Engineer: This site on a Spartobacteria toxin of the RelE/ParE family, a type II toxin-antitoxin system, mixes exposed hydrocarbon with charged side chains, across helices and a strand edge. How does a 68-residue minibinder cover the greasy parts without stranding the charges?

The target sequence: MHVELLRGAEADLLEVYVRLEEVRPGLGERFYRTLDAAFERLPNYPEMAPVYRGVYRRLVLRPFGFGIFYAIESDRLMVGAILDLRQDPESIERRLSR

The starting binder: QPKIDYDNEIERLQKKHGPLKGAKIFVNLLEKILNRQGVQSISKEQKEERKEALKEAKKLEKKLEKEQ

The two are predicted to dock like this:
């Protein structure tokens, strides 16, 4: 079981990291470490997060309030988005409708 | 599909942290992603784009170090 970070999710990672560093130095690094730990766990527990919509499951990253949106495809975990859960629900839906 | 504006992202870090430190933070971030800690794979095309962005960010970092 392998984690694959699709282009949209990779872009999200970079944008979130930079934005958190703008808020406070070191906060982006804390976000990255929390994300990295989640990516290490997911291959072992691919169904740990509940189904959110359609094929997507949503793993919440606490305490940050971001969601990792992923789908299970054969022997791969396809991460399609990493999104702030406080944003407009329509914006989240737009990202996942692809 | 989303496209990363690397120039914009490094400029944002530079505005917050100063030109050299902002560039160093960005280089470190790109190295972490390429080093695959916590990320098992990205497409070959994504890897090539990231490598080119890292190369440009390192060039900027080196230039700024000479100016300090």
């Amino acid at each position: 079981m392998h984690v694959e970070l699709l282009r949209g999710a990779e872009a999200d990672l970079l944008e979130v990291y930079v934005r958190l560093e703008e808020v406070r130095p070191g906060l982006g690094e804390r976000f990255y470490r929390t994300l990295d730990a989640a990516f290490e766990r997911l291959p072992n527990y691919p169904e740990m997060a509940p189904v959110y919509r359609g094929v997507y499951r949503r793993l919440v990253l606490r305490p940050f309030g971001f969601g990792i949106f992923y789908a299970i495809e054969s022997d791969r975990l396809m991460v399609g988005a990493i999104l702030d859960l406080r944003q407009d629900p329509e914006s989240i839906e737009r990202r996942l409708s692809r | 599909q989303p496209k990363i504006d690397y120039d914009n992202e490094i400029e944002r870090l530079q505005k917050k942290h100063g030109p050299l430190k902002g560039a160093k933070i960005f280089v470190n971030l790109l190295e972490k992603i390429l080093n695959r800690q916590g990320v098992q794979s990205i497409s070959k095309e994504q890897k090539e784009e990231r490598k080119e962005a890292l190369k440009e960010a390192k060039k900027l970092e080196k230039k700024l170090e000479k100016e300090q």

Analyst: Each round tests substitutions on the baseline, the best design so far. Every structure and binding outcome here is computed, not measured.

Engineer: Take Q37N+Q46K. Binder Q37 has no steady target contact, while Q46 lies against target R7 and hydrogen-bonds to target E10.

Analyst: The pair scores below the baseline and is dropped. N37 is also unengaged, and K46 stays against R7 but loses the hydrogen bond. That loss is a plausible cause, though neither substitution is isolated.

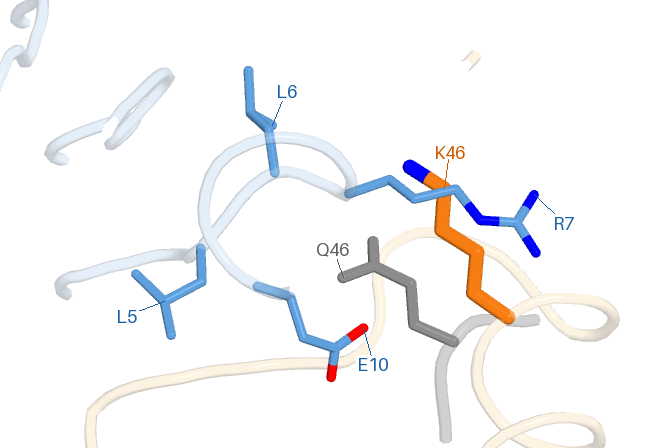
Q46K beside target R7 and E10, with the old side chain gray, the new one orange and target residues blue. These views use one predicted model apiece and draw its polar contacts as dashes; the text counts only contacts that most of the models share.

Engineer: What about Q40K? That glutamine, in the binder's strand, only grazes target V3.

Analyst: The prediction is about unchanged, so Q40 stays. K40 pairs its backbone with target V3 and L5, but these hydrogen bonds bring no evident gain.

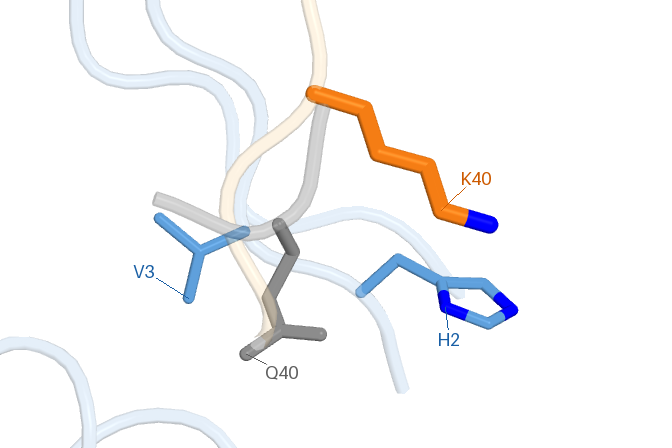
Q40K with target H2 and V3.

Engineer: And N28D+Q40I? Besides that strand position, it changes an asparagine in binder helix 2 that brushes target E29.

Analyst: This design is more likely to bind, by the model, and becomes the baseline. I40 rests on target L5 and F39, while D28 puts a like charge near E29. Covering hydrophobic surface seems the likelier benefit, but the two come together.

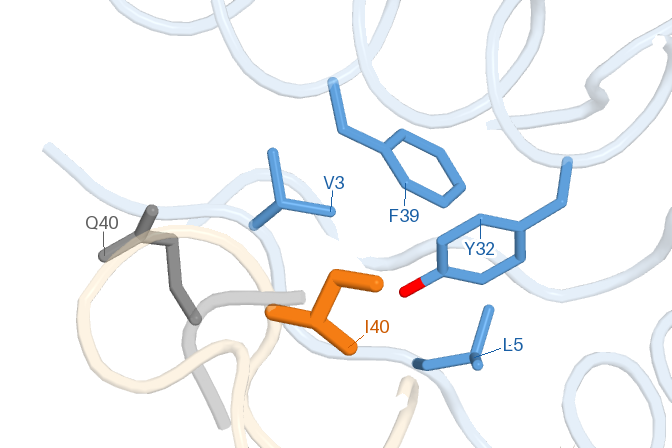
Q40I with target V3, L5, Y32 and F39.

Engineer: Next is D28E+E49L. Binder D28 sits near target E29, and E49, in helix 3, forms a salt bridge with target R7.

Analyst: The pair is predicted to destabilize the complex greatly. Neither new residue holds a steady contact, and binder R12 and K16 lose interactions with target E22. Removing the acid that pairs with R7 may be the main cost.

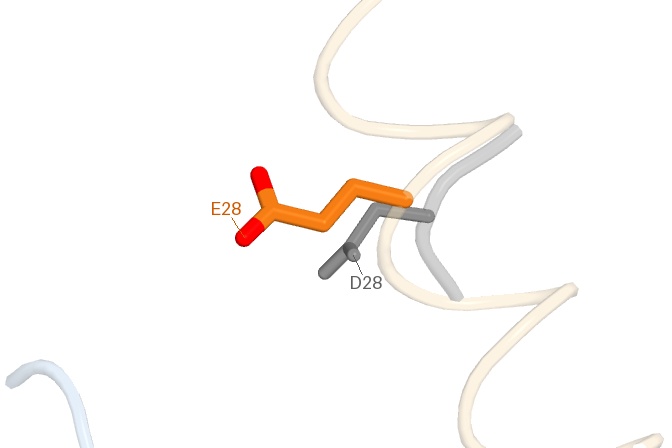
D28E, with the old binder laid onto the new pose and no target residue near enough to draw.

Engineer: How does K32V+E45S fare? Binder K32, in helix 2, bridges to target E29, lies against target Y32 and hydrogen-bonds to it through the backbone. Binder E45 skims target R7.

Analyst: It scores far below the baseline, and the model cannot place the binder reliably. Valine lacks lysine's reach and charge, which could explain it, though E45S may contribute.

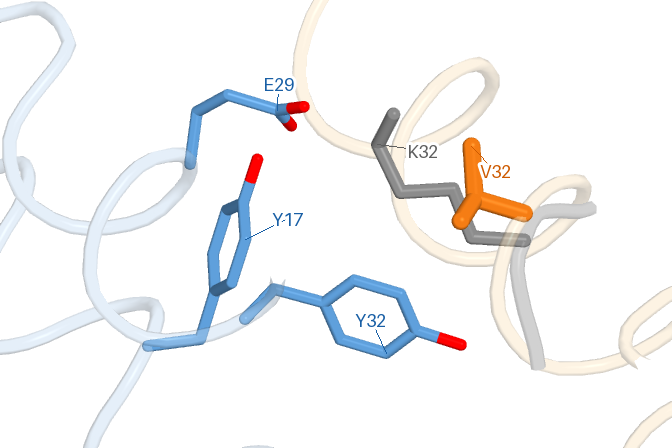
K32V near target Y17, E29 and Y32, with the variant laid onto the earlier pose.

Engineer: Consider L29Q+R50T. Binder L29, in helix 2, covers target L14 and Y17. R50, in helix 3, leans on target E10 and forms a salt bridge with it.

Analyst: Binding is much less likely, by the model, and again the placement is uncertain. A polar amide probably suits that hydrophobic patch poorly, but the shortened side chain at 50 could also matter.

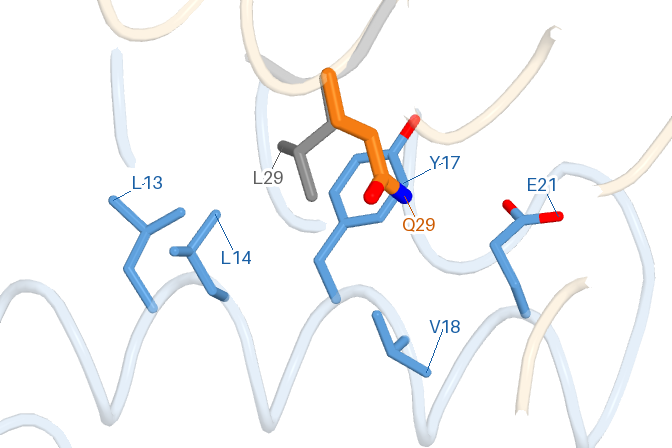
L29Q near target L14 and Y17, with the variant laid onto the earlier pose.

Engineer: What does L13F do? This leucine in binder helix 1 touches target V18 and E21.

Analyst: It falls far below the baseline in the prediction. F13 keeps only V18, binder I4 leaves target L14, and binder H17 loses a hydrogen bond to the E21 backbone. The rigid ring seems to displace its neighbors.

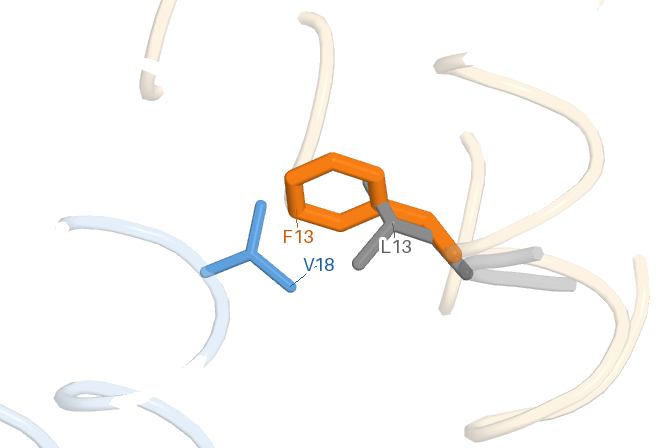
L13F at target V18, with the old binder laid onto the new pose.

Engineer: Then Q46A. In this baseline, binder Q46 contacts target R7 and E10, and hydrogen-bonds to E10 and the target L5 backbone.

Analyst: Alanine is predicted to destabilize the complex. It still touches E10 but offers no side-chain hydrogen bonds, and helix 1 contacts with target V18 slip. The amide probably helps position the binder.

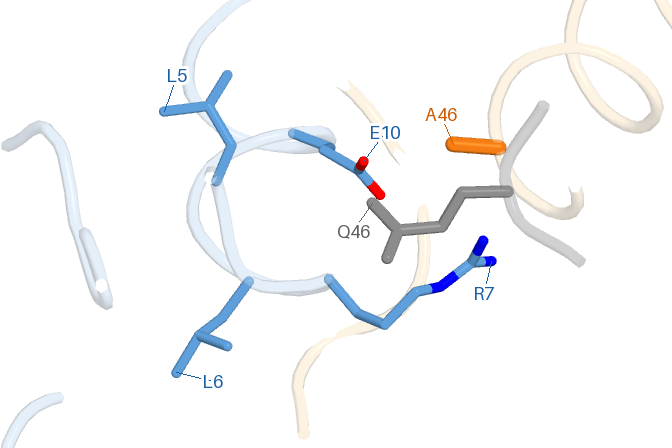
Q46A with target L5, R7 and E10.

Engineer: How about L29F+E49Y, replacing the leucine on target L14 and Y17 and the glutamate paired with target R7?

Analyst: That scores far below the baseline. F29 additionally reaches target L13, but Y49 finds no steady partner and helix 1 contacts rearrange. As with E49L, the salt bridge is gone, although the ring's bulk at 29 could share the blame.

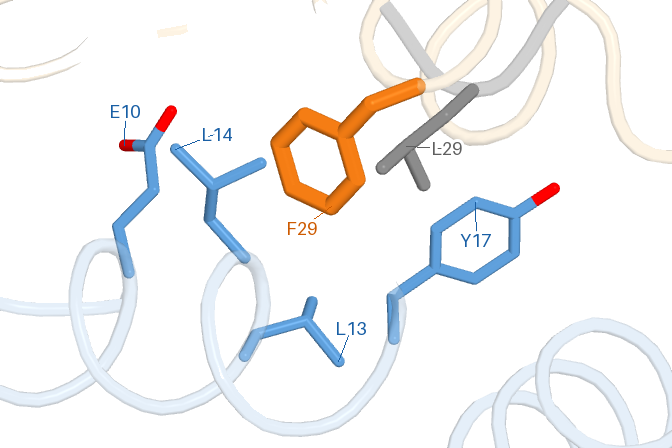
L29F with target L13, L14 and Y17.

Engineer: And Q46E, at the glutamine that hydrogen-bonds to target E10 and the L5 backbone?

Analyst: The model makes it much less likely to bind. E46 gains a salt bridge to target R7, but loses those hydrogen bonds and puts negative charge beside E10. With lysine and alanine also in lower-scoring designs, this spot appears to need a neutral hydrogen-bond donor.

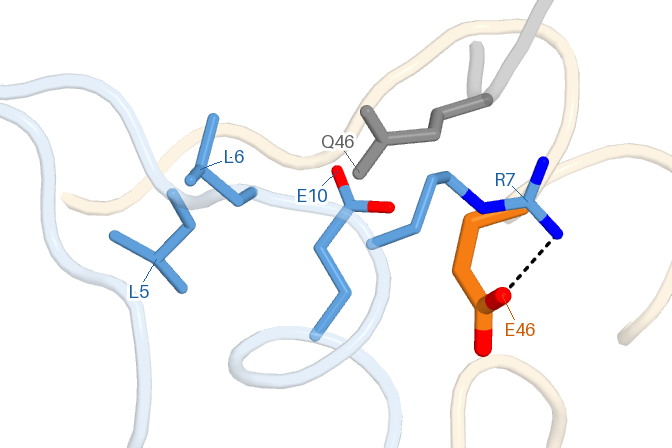
Q46E with target L5, R7 and E10.

Engineer: Take E9L+R36N. Binder E9, in helix 1, grazes target E15 and V18. Binder R36, in a loop, lies against target D36 in a salt bridge.

Analyst: Together they are predicted to stabilize the complex, giving a new baseline. L9 settles onto target L14 and V18, N36 has no steady contact, and binder R12 gains a salt bridge to E15. Trading an acid for hydrocarbon here plausibly outweighs the lost bridge, though neither change is tested alone.

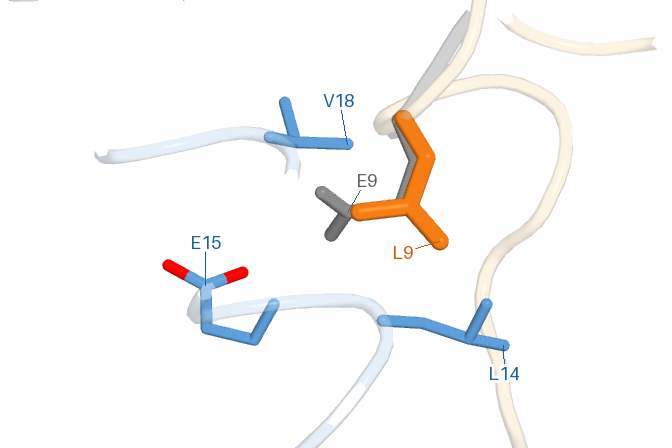
E9L with target L14, E15 and V18.

Engineer: What about R12E? Binder R12 bridges to target E15 and E22 and rests against V18, with target R19's like charge nearby.

Analyst: It scores far below the baseline. E12 keeps V18 but loses the salt bridges and faces E22 with the same charge. The acids apparently matter more here than R19 does.

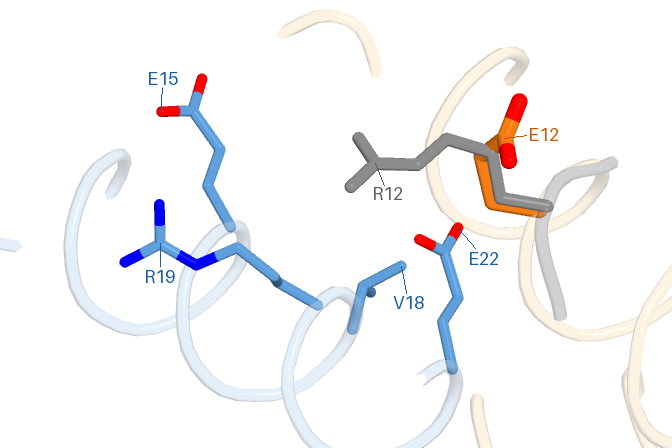
R12E with target E15, V18, R19 and E22.

Engineer: Next, I4P+L13M. Binder I4, in the opening loop, contacts target E10, A11 and L14, while binder L13 meets target V18 and E21.

Analyst: The prediction hardly moves, and the baseline stands. Both replacements keep those partners. Flexible methionine seems to fit where phenylalanine does not.

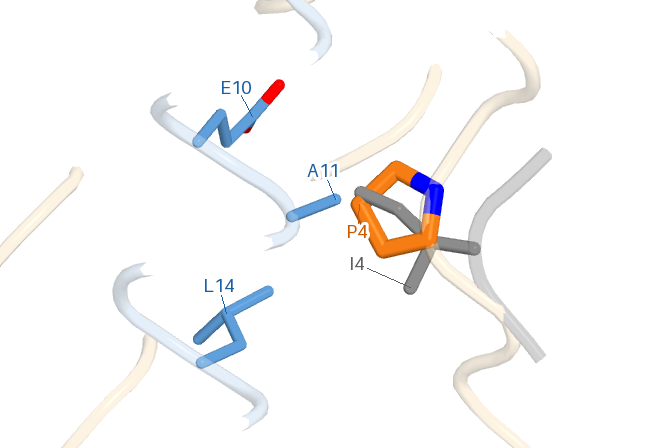
I4P with target E10, A11 and L14.

Engineer: And P2L+K16Y? Binder P2 touches target R7. Binder K16, in helix 1, lies along target E22 and hydrogen-bonds to its backbone.

Analyst: It scores level with the baseline and is not kept. L2 shifts to target G8, and Y16 spreads over target E21, E22 and P25 without the hydrogen bond. Gains and losses may cancel.

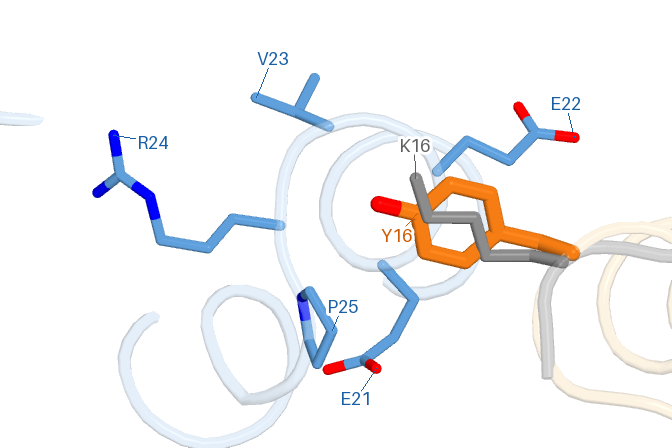
K16Y with target E21, E22 and P25.

Engineer: What happens with I42S? This isoleucine, just past the binder's strand, rests on target L5.

Analyst: Serine scores above the baseline and is carried forward. Yet it only brushes target E4 and L5, and binder I33 loses contact with target L14. The contacts do not explain this gain.

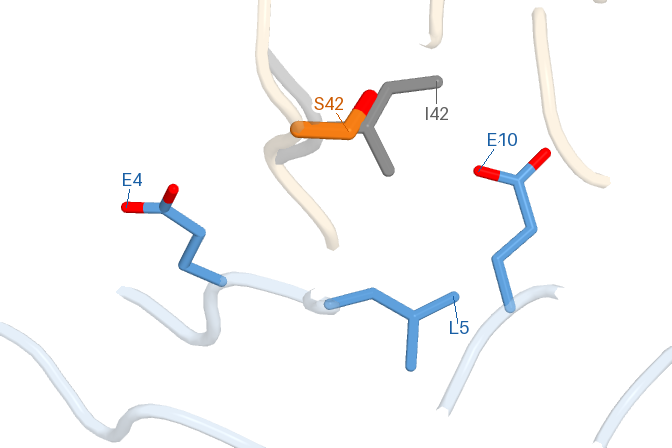
I42S with target E4, L5 and E10.

Engineer: How about Y6F+L30I? Binder Y6 skims target E10 and L14, and binder L30 also just reaches L14.

Analyst: Predicted binding is much the same, so neither stays. F6 sits more fully on L14 and I30 remains marginal. These conservative changes probably alter too little.

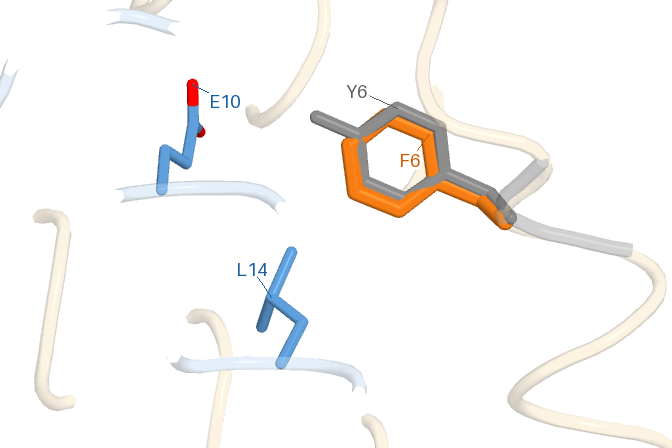
Y6F with target E10 and L14.

Engineer: Then P2W+H17N. Binder P2 now grazes target R7 and G8. Binder H17, in helix 1, hydrogen-bonds to target E21 and touches P25.

Analyst: The model sees no real difference, and the baseline holds. W2 covers target R7, G8 and R95, while N17 loses the hydrogen bond and nearly leaves P25. One may offset the other.

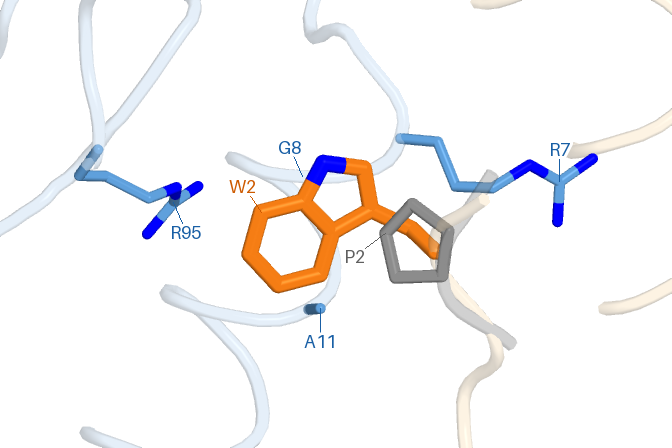
P2W with target R7, G8 and R95.

Engineer: What of I40K+R50L? Binder I40 rests on target L5 and F39, and binder R50 has its salt bridge to target E10.

Analyst: The pair is more likely to bind, by the model, and becomes the baseline. K40 pairs its backbone with target V3 and L5, L50 lies against E10, and binder I33 gains target L13 and L14. The strand and helices may seat better together. Lysine at 40 makes no difference in the starting design, so the gain may depend on L50 or the intervening changes.

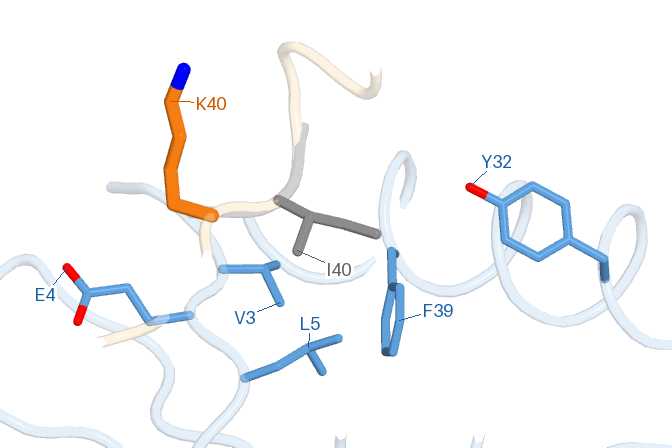
I40K with target V3, L5 and F39.

Engineer: And P2E+S42I? Binder P2 now lies against target R7, with a backbone hydrogen bond to it. Binder S42 hydrogen-bonds to the target L5 backbone and touches L6.

Analyst: It scores about even, leaving the baseline in place. E2 only skims target R7, G8 and R95, and I42 touches L5 without the hydrogen bonds. Serine's earlier advantage may depend on context, or P2E may mask it.

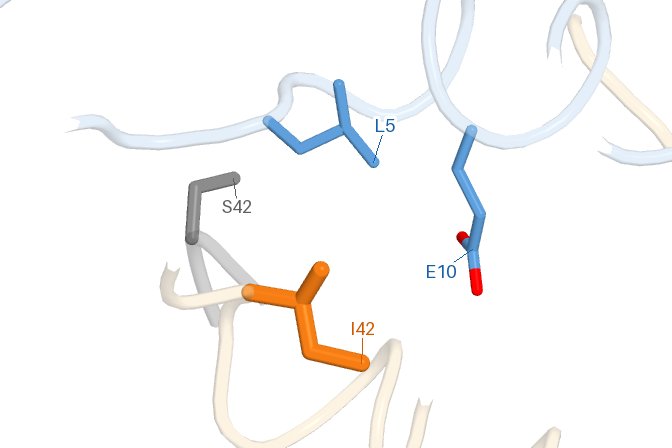
S42I near target L5 and E10, with the old binder laid onto the new pose.

Engineer: Which design comes out best overall?

Analyst: The one carrying E9L+N28D+R36N+Q40K+I42S+R50L. It scores far above the start, with a confidently predicted interface.

Its sequence: QPKIDYDNLIERLQKKHGPLKGAKIFVDLLEKILNNQGVKSSSKEQKEELKEALKEAKKLEKKLEKEQ

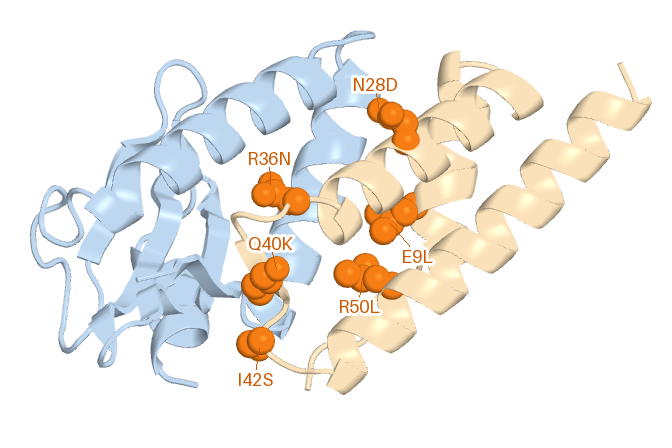
The final complex, with the target pale blue, the binder pale orange and side chains that differ from the start as orange spheres.

Engineer: So what does this target want from a binder?

Analyst: The predictions favor aliphatic side chains at binder 9, 13, 29 and 33, covering the target helix around L13, L14, Y17 and V18. Around that patch they favor a positive binder R12 between target E15 and E22, and a neutral Q46 hydrogen-bonding near target L5, R7 and E10. Binder E49 at target R7 and binder K32 against target Y32 also look worth keeping, though both are changed only in pairs. Binder 40 and 42 pair with the target's strand at V3 and L5 through the backbone, with less clear side-chain preferences.

The predictions disfavor an acid at binder 12 or 46, alanine at 46, phenylalanine at 13 and, less certainly, a polar or aromatic residue at 29. Extra contact alone, as at binder 2, 6 and 16, brings no predicted gain in the combinations tried.